# A minibinder against Marivirga lumbricoides thioredoxin

The starting design is an 84-residue minibinder that lays two helices against its target, the thiol reductase thioredoxin from Marivirga lumbricoides. All structures and binding effects here, however plausible, are computed rather than measured.

Target sequence: MIELTEDNLKEIVETNDMVMVQYGATWCGNCKITKPKFRRLGDENENIKFVYVDAEKLPNSRALAEVSNLPTFAGFRNGKLVNSVAGNKPSIITDLLNEVTNN

Starting design: GVRVRIRRTRRGTLYVSYRRPGRRWEYMRITRAREEIDELFEDTAEFFEEQGEAEISEGEAEIEFDDEQDAEALINYFEDYAND

Modelled complex:
Amino acid sequence: MIELTEDNLKEIVETNDMVMVQYGATWCGNCKITKPKFRRLGDENENIKFVYVDAEKLPNSRALAEVSNLPTFAGFRNGKLVNSVAGNKPSIITDLLNEVTNN
Amino acid sequence: GVRVRIRRTRRGTLYVSYRRPGRRWEYMRITRAREEIDELFEDTAEFFEEQGEAEISEGEAEIEFDDEQDAEALINYFEDYAND
Repeated sequence: MIELTEDNLKEIVETNDMVMVQYGATWCGNCKITKPKFRRLGDENENIKFVYVDAEKLPNSRALAEVSNLPTFAGFRNGKLVNSVAGNKPSIITDLLNEVTNN
Repeated sequence: GVRVRIRRTRRGTLYVSYRRPGRRWEYMRITRAREEIDELFEDTAEFFEEQGEAEISEGEAEIEFDDEQDAEALINYFEDYAND
């Protein structure tokens, strides 16, 4: 899992076949709760780029998806947004990962 | 602050107990496949370690939260899990 420090998610999305993103913030309790599972899925799926984005610090990276609530998970394939889903249920991340891999 | 304790069993149960300041201990349990409970325990223990001074041992973990919002988010997360 990459914790993004530069506002360059667009470059990552355009240069990797499949990208999973968790949008969060330092004040977001639900984001902290979901981060370990997101990291675990990244470790289990090394062929897919898993990126954590602070949605308050990185506005251009935030703008690649529809982020209105935190956490929001976004899946990208071949440079295009497949879907974005807000919430903290574990099934959200795995369902989105399946959408990205089956798109 | 709010204290939260978790304990997993080999049978696929996570026991959760928590106490808000000045309140009684409250309890719930989550029953799933063993592997899912192991992941939930390990992910929660990682979350505890990121919050501060956590006590982590084989199959048990506990913390006293400094941030009430983080504690309440976790309690709500577990309640949703238990009711699912």

Binder helix 1 presents acidic side chains to a basic target helix. Its E42 and D43 form salt bridges with target R40, and its E46 and E50 with target R39. Binder D43 also rests on target P36 and K37, E46 on P36, and F47 on K32 and I33. Binder E39 lies against target R40, near the like-charged target E44.

On binder helix 2, D70 pairs with target K32, A73 sits on target G29, and L74 meets target I33. Binder Y77 spans target I33, N88 and P90, and binder Y81 also covers P90.

Every mutation is in the binder. Each step is made on, and compared with, the current lead, the best design up to that point.

## Step 1: G59D

G59D seems to enhance predicted affinity. This loop position has no lasting contact with the target as either glycine or aspartate, so the contacts do not explain the gain. Aspartate may restrict a flexible loop. The variant becomes the current lead.

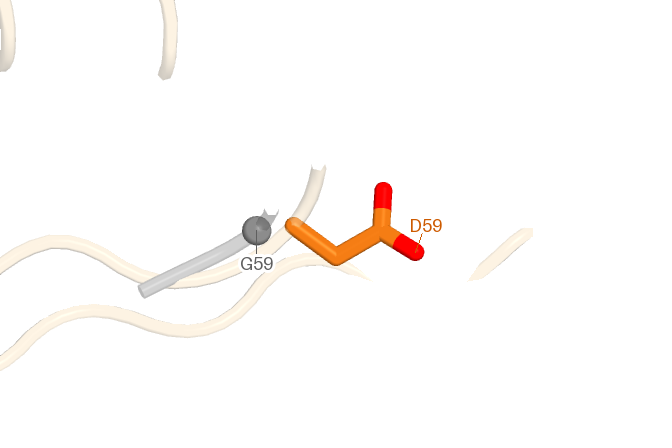
G59D, with no target residue near enough to draw; close-ups show the old side chain in gray, the new one in orange and target residues in blue. Throughout, dashed lines are the polar contacts of just the one model drawn; the text follows the consensus of the predictions, so the two can differ.

## Step 2: Y81L+D84Q

With Y81L+D84Q, the binder is predicted to outperform the current lead. On helix 2, Y81 lies against target P90, whereas the smaller leucine only grazes it in this model. At the C-terminus, D84 brushes target P90 and S91, and glutamine brushes K89 instead.

A large ring therefore appears unnecessary at 81, though these faint contacts cannot say which mutation helps. Both are carried forward.

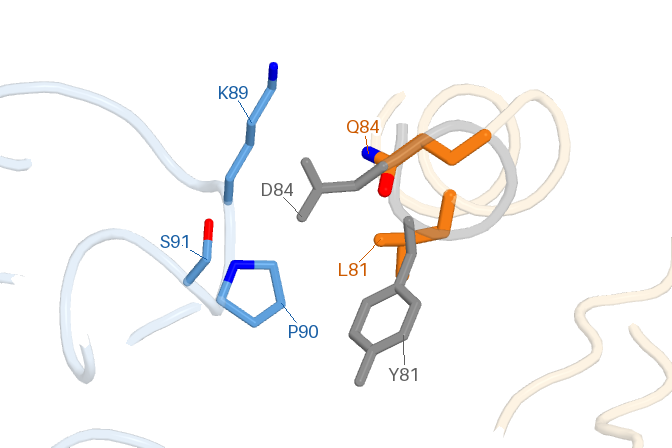
Y81L+D84Q beside target K89, P90 and S91.

## Step 3: F41Y+A73V

The F41Y+A73V variant is predicted to bind more loosely. Position 41 on helix 1 does not engage the target with either ring. Valine at 73 keeps alanine's contact with target G29 and adds N30, but binder D70 loses its packing and salt bridge with target K32, and binder Y77 leaves target P90.

A branched side chain may wedge helix 2 away where alanine allows a close approach, although F41Y could also contribute. Neither is kept.

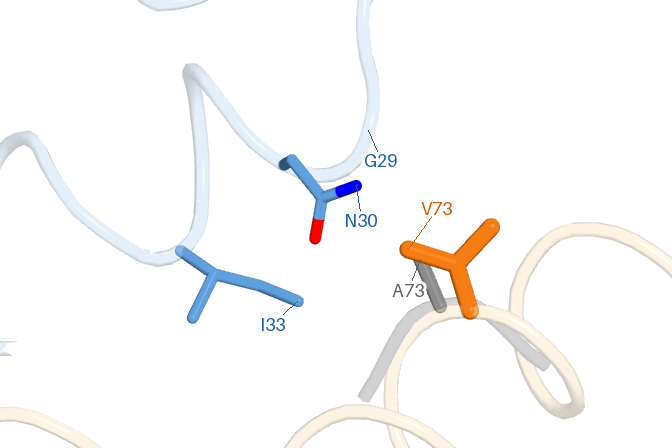
A73V with target G29, N30 and I33.

## Step 4: F47Q+Y77T

After F47Q+Y77T, the binder is expected to hold the target far more loosely than the current lead does, and it has no reliable pose. In the lead, F47 and Y77 both cover target I33, while also reaching K32 and the N88/P90 patch, respectively.

Polar glutamine and short threonine probably cannot replace that hydrophobic cover, though their separate costs are unknown. The lead is unchanged.

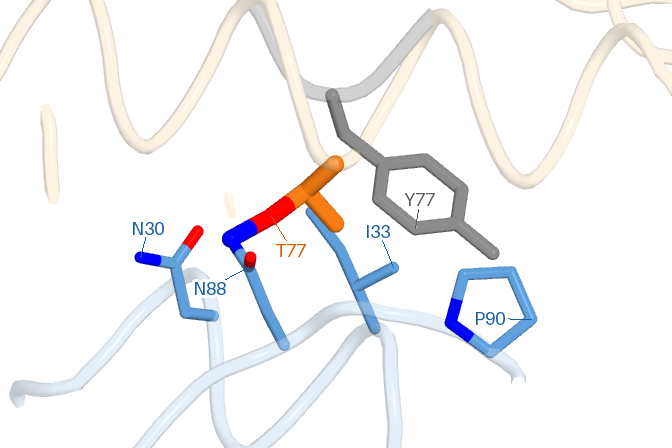
Y77T with target N30, I33, N88 and P90.

## Step 5: E35R+E42R+S57T

Carrying E35R+E42R+S57T, the binder is predicted to attach more firmly. Position 35 on helix 1 and loop position 57 stay clear of the target before and after. In the current lead, E42 no longer holds its starting salt bridge, so arginine displaces no stable contact. The new R42 lies against target R40 despite their like charges.

Arginines can stack their flat guanidinium groups, and nearby binder acids may offset the repulsion, but the gain cannot be assigned to R42 alone. This variant becomes the current lead.

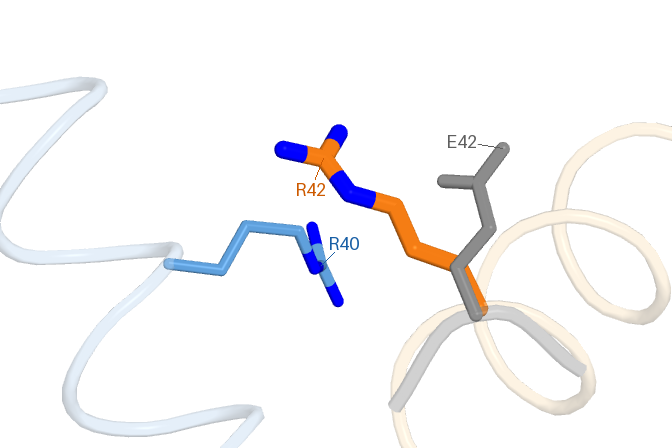
E42R next to target R40.

## Step 6: E49R+E53D+L81Y

Of the current lead and the E49R+E53D+L81Y variant, the better predicted binder is the lead. Helix position 49 and loop position 53 make no persistent target contact in either design. L81 rests on target P90 in this lead, as does the restored tyrosine. Elsewhere, binder Y77 loses P90, and binder E46 loses its salt bridge with target R39.

Tyrosine might crowd Y77, which would fit step 2, while R49 might draw E46 away from the target. Neither idea is tested alone, and the mutations are dropped.

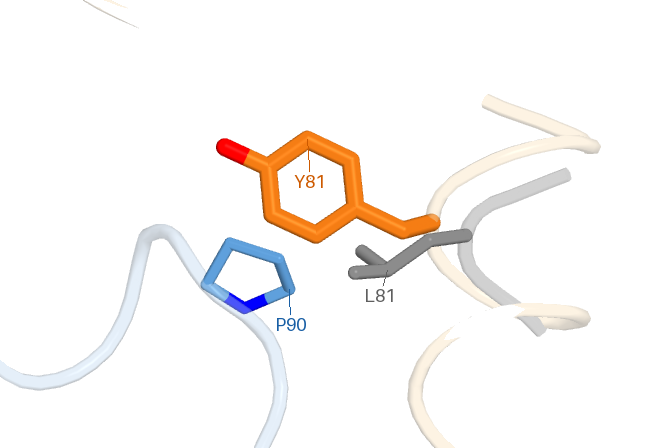
L81Y against target P90.

## Step 7: E68Q+E79Q

E68Q+E79Q seems to diminish predicted affinity greatly. Neither helix 2 position touches the target steadily, before or after, yet the pose shifts. Binder D43 comes off target P36 and K37, and E46 comes off P36. Binder F47 gains target K35 and P36, and binder E53 pairs with target K32.

The new contacts evidently do not make up for the old arrangement. Why neutralizing these glutamates moves the binder is unclear, and both stay in the lead.

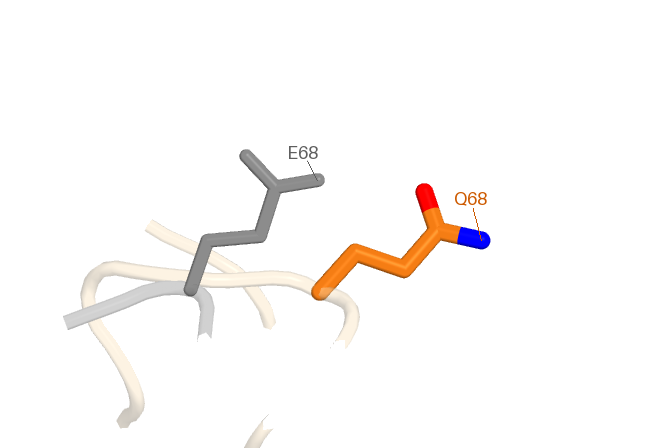
E68Q with the old binder laid onto the new pose and no target residue near enough to draw.

## Step 8: S17A

With S17A, the binder is predicted to fall far short of the current lead. This strand 2 position has no stable target contact as serine or alanine, so the interface offers no explanation. The hydroxyl may support the binder's own fold. Serine stays.

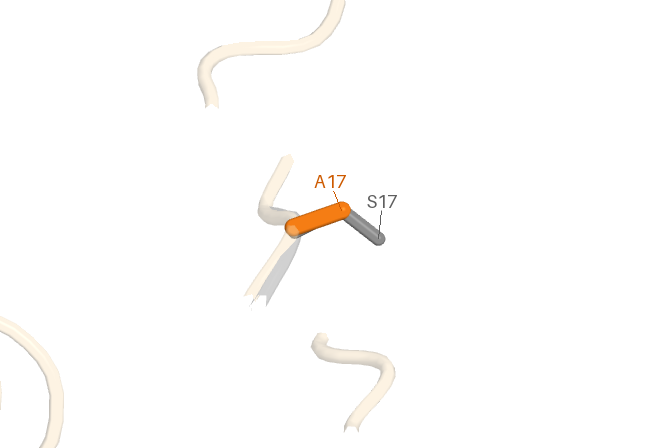
S17A, with no target residue in drawing range.

## Step 9: I63V

The I63V variant is predicted to bind about as well as the current lead. Neither side chain at this strand 4 position engages the target. Both are hydrophobic and β-branched, which suits a strand and probably makes the lost methylene tolerable. The lead keeps isoleucine.

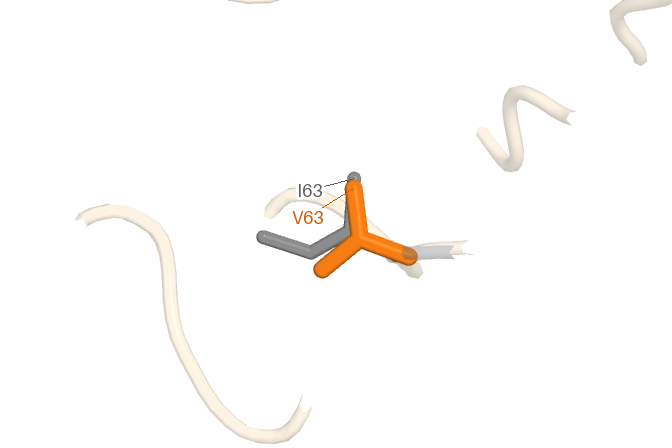
I63V, with no target residue close enough to show.

## Step 10: E39N

After E39N, the modelled hold on the target is far looser than the current lead's. In the lead, binder E39 on helix 1 both lies against target R40 and forms a salt bridge with it. Asparagine keeps the packing but loses the bridge.

This single mutation suggests that touching R40 is not enough and that the negative charge matters, perhaps especially with binder R42 nearby. E39 is retained.

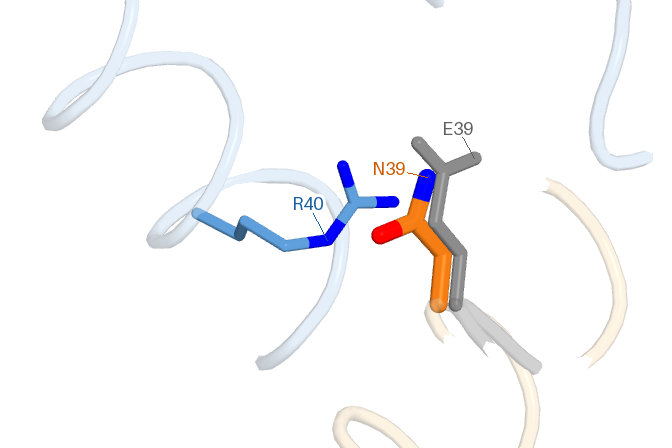
E39N beside target R40.

## Step 11: E46V+F47Y+E50T

Carrying E46V+F47Y+E50T, the binder is expected to attach far less firmly, and no dependable pose emerges. The mutations remove both acids that pair with target R39, replace the side chain resting on target P36, and add a hydroxyl to the ring over target K32 and I33.

Lost charge pairing is a likely cause, and valine and threonine are also relatively poor helix formers. F47Y cannot be judged separately. None is kept.

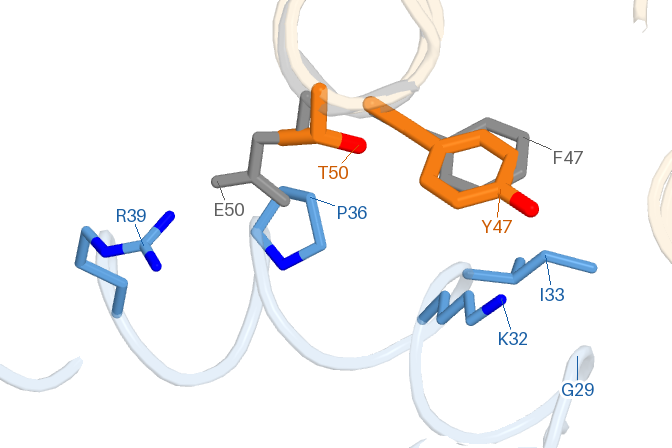
F47Y and E50T with target G29, K32, I33, P36 and R39, the variant laid onto the earlier design's pose.

## Step 12: E39G+L81V

Between the current lead and E39G+L81V, the predictions favor the lead by a wide margin, leaving the variant's placement uncertain. Glycine removes the side chain that pairs with target R40 and may loosen helix 1. Valine offers less reach toward target P90 than leucine.

Given step 10, losing the acid could be sufficient, so this says little about valine at 81. The lead stands.

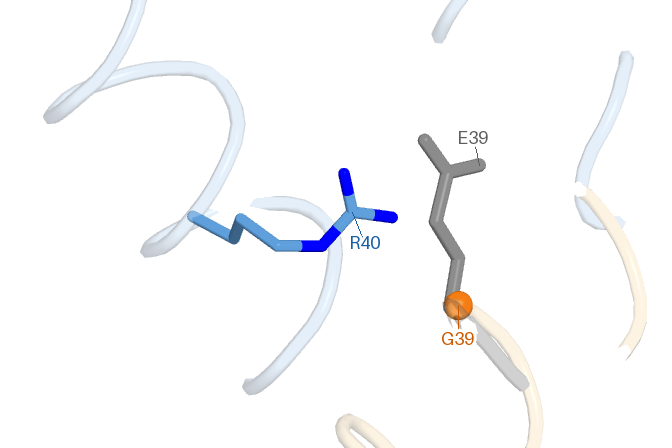
E39G near target R40, the variant laid onto the earlier design's pose.

## Step 13: D43N+F47H+Q51E

D43N+F47H+Q51E seems to cut predicted affinity sharply, and the binder docks differently. Position 43 leaves target P36, K37 and R40 for N30 and a hydrogen bond from its backbone to N88. Histidine at 47 keeps target I33, trades K32 for T34 and P90, and hydrogen-bonds to the N88 backbone. Position 51, which only skims target K32 as glutamine, now pairs with K37 and rests on P90.

These contacts look reasonable individually, but they belong to a much less favored complex. The mutations are discarded.

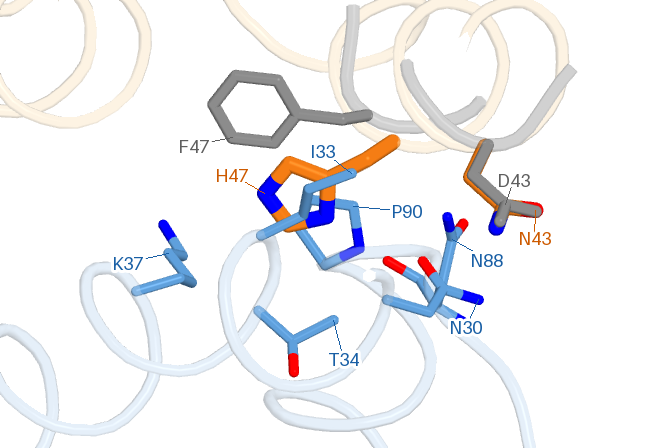
F47H and D43N with target N30, I33, T34, K37, N88 and P90, the old binder laid onto the new pose.

## Step 14: D43N

With D43N alone, the binder is predicted to do far worse than the current lead and finds no convincing pose. D43 nestles against target P36 and K37 while pairing with R40. Asparagine is nearly the same size but neutral, which points to charge as the important feature.

This mutation could by itself account for the decline in step 13. Aspartate stays.

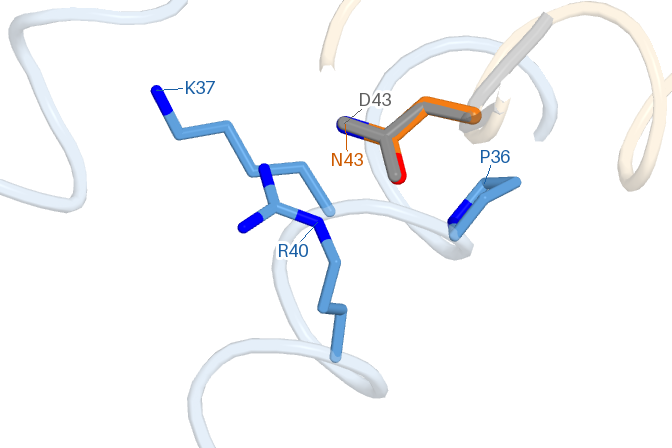
D43N with target P36, K37 and R40, the variant laid onto the earlier design's pose.

## Step 15: D43E+E46Y+E50D

The D43E+E46Y+E50D variant is predicted to bind far more loosely, with its pose unresolved. The acid facing target R40 grows longer, the acid at 50 facing target R39 grows shorter, and a bulky neutral ring replaces E46 beside target P36 and R39.

Salt bridges depend on reach as well as charge, but E46Y alone might be responsible, so the cost of the length changes is unknown. The lead is unchanged.

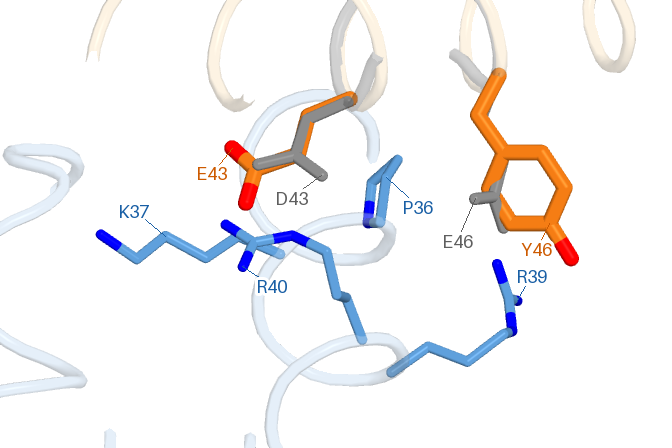
D43E and E46Y with target P36, K37, R39 and R40, the variant laid onto the earlier design's pose.

## Step 16: E46L+A73I

After E46L+A73I, the binder is expected to hold the target far more loosely, in a different pose. Where E46 meets target P36 and R39, leucine makes no lasting contact. Isoleucine at 73 leaves target G29 for W27, R62, S68 and L70.

Losing the salt bridge and crowding the close fit at G29 may both disfavor the original pose, the latter echoing step 3. Neither mutation is kept.

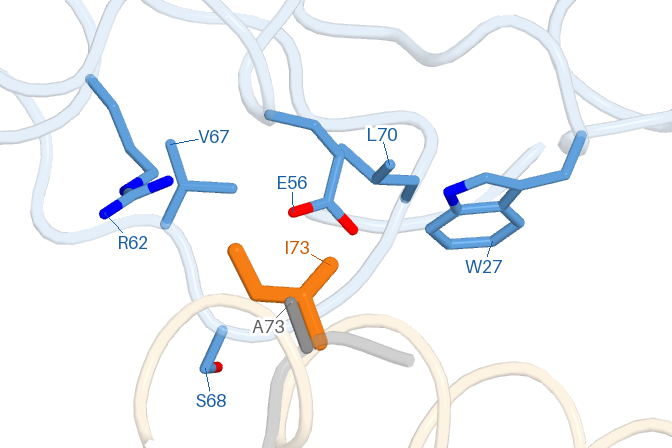
A73I with target W27, E56, R62, V67, S68 and L70, the old binder laid onto the new pose.

## The final design

The best design overall is the lead from step 5, carrying E35R+E42R+S57T+G59D+Y81L+D84Q. It is predicted to bind far better than the start, with a confidently modelled interface.

Final design: GVRVRIRRTRRGTLYVSYRRPGRRWEYMRITRARREIDELFRDTAEFFEEQGEAEITEDEAEIEFDDEQDAEALINYFEDLANQ

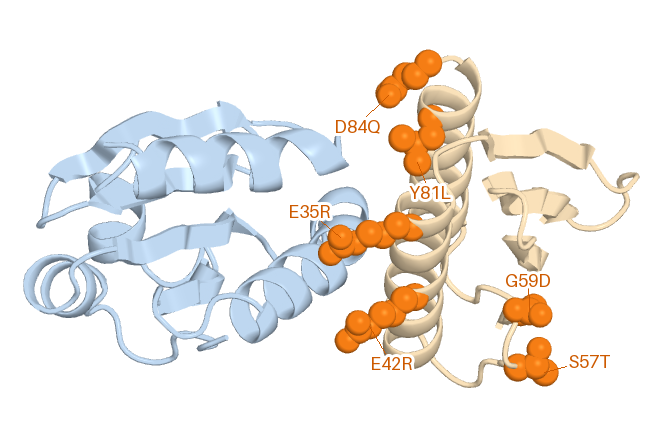
The final complex, with the target pale blue, the binder pale orange and side chains that differ from the start as orange spheres.

## What this target wants

The predictions favor acids on binder helix 1 facing the target's arginines. The clearest cases are E39 and D43 against target R40, where asparagine at either position is very costly. Binder E46 and E50 serve target R39, and D70 serves target K32, though none is mutated alone.

Beside these, the favored designs cover target I33 and P90 with hydrophobic side chains: F47, L74, Y77 and L81. They keep a small alanine at 73 against target G29. The gains come from the edge of this core or outside it, and can include an arginine at 42.

The predictions argue against neutralizing the interface acids and, from combined mutations only, against polar replacements at 47 and 77 or branched bulk at 73. Positions without target contacts also need care, since S17A and E68Q+E79Q both greatly weaken predicted binding.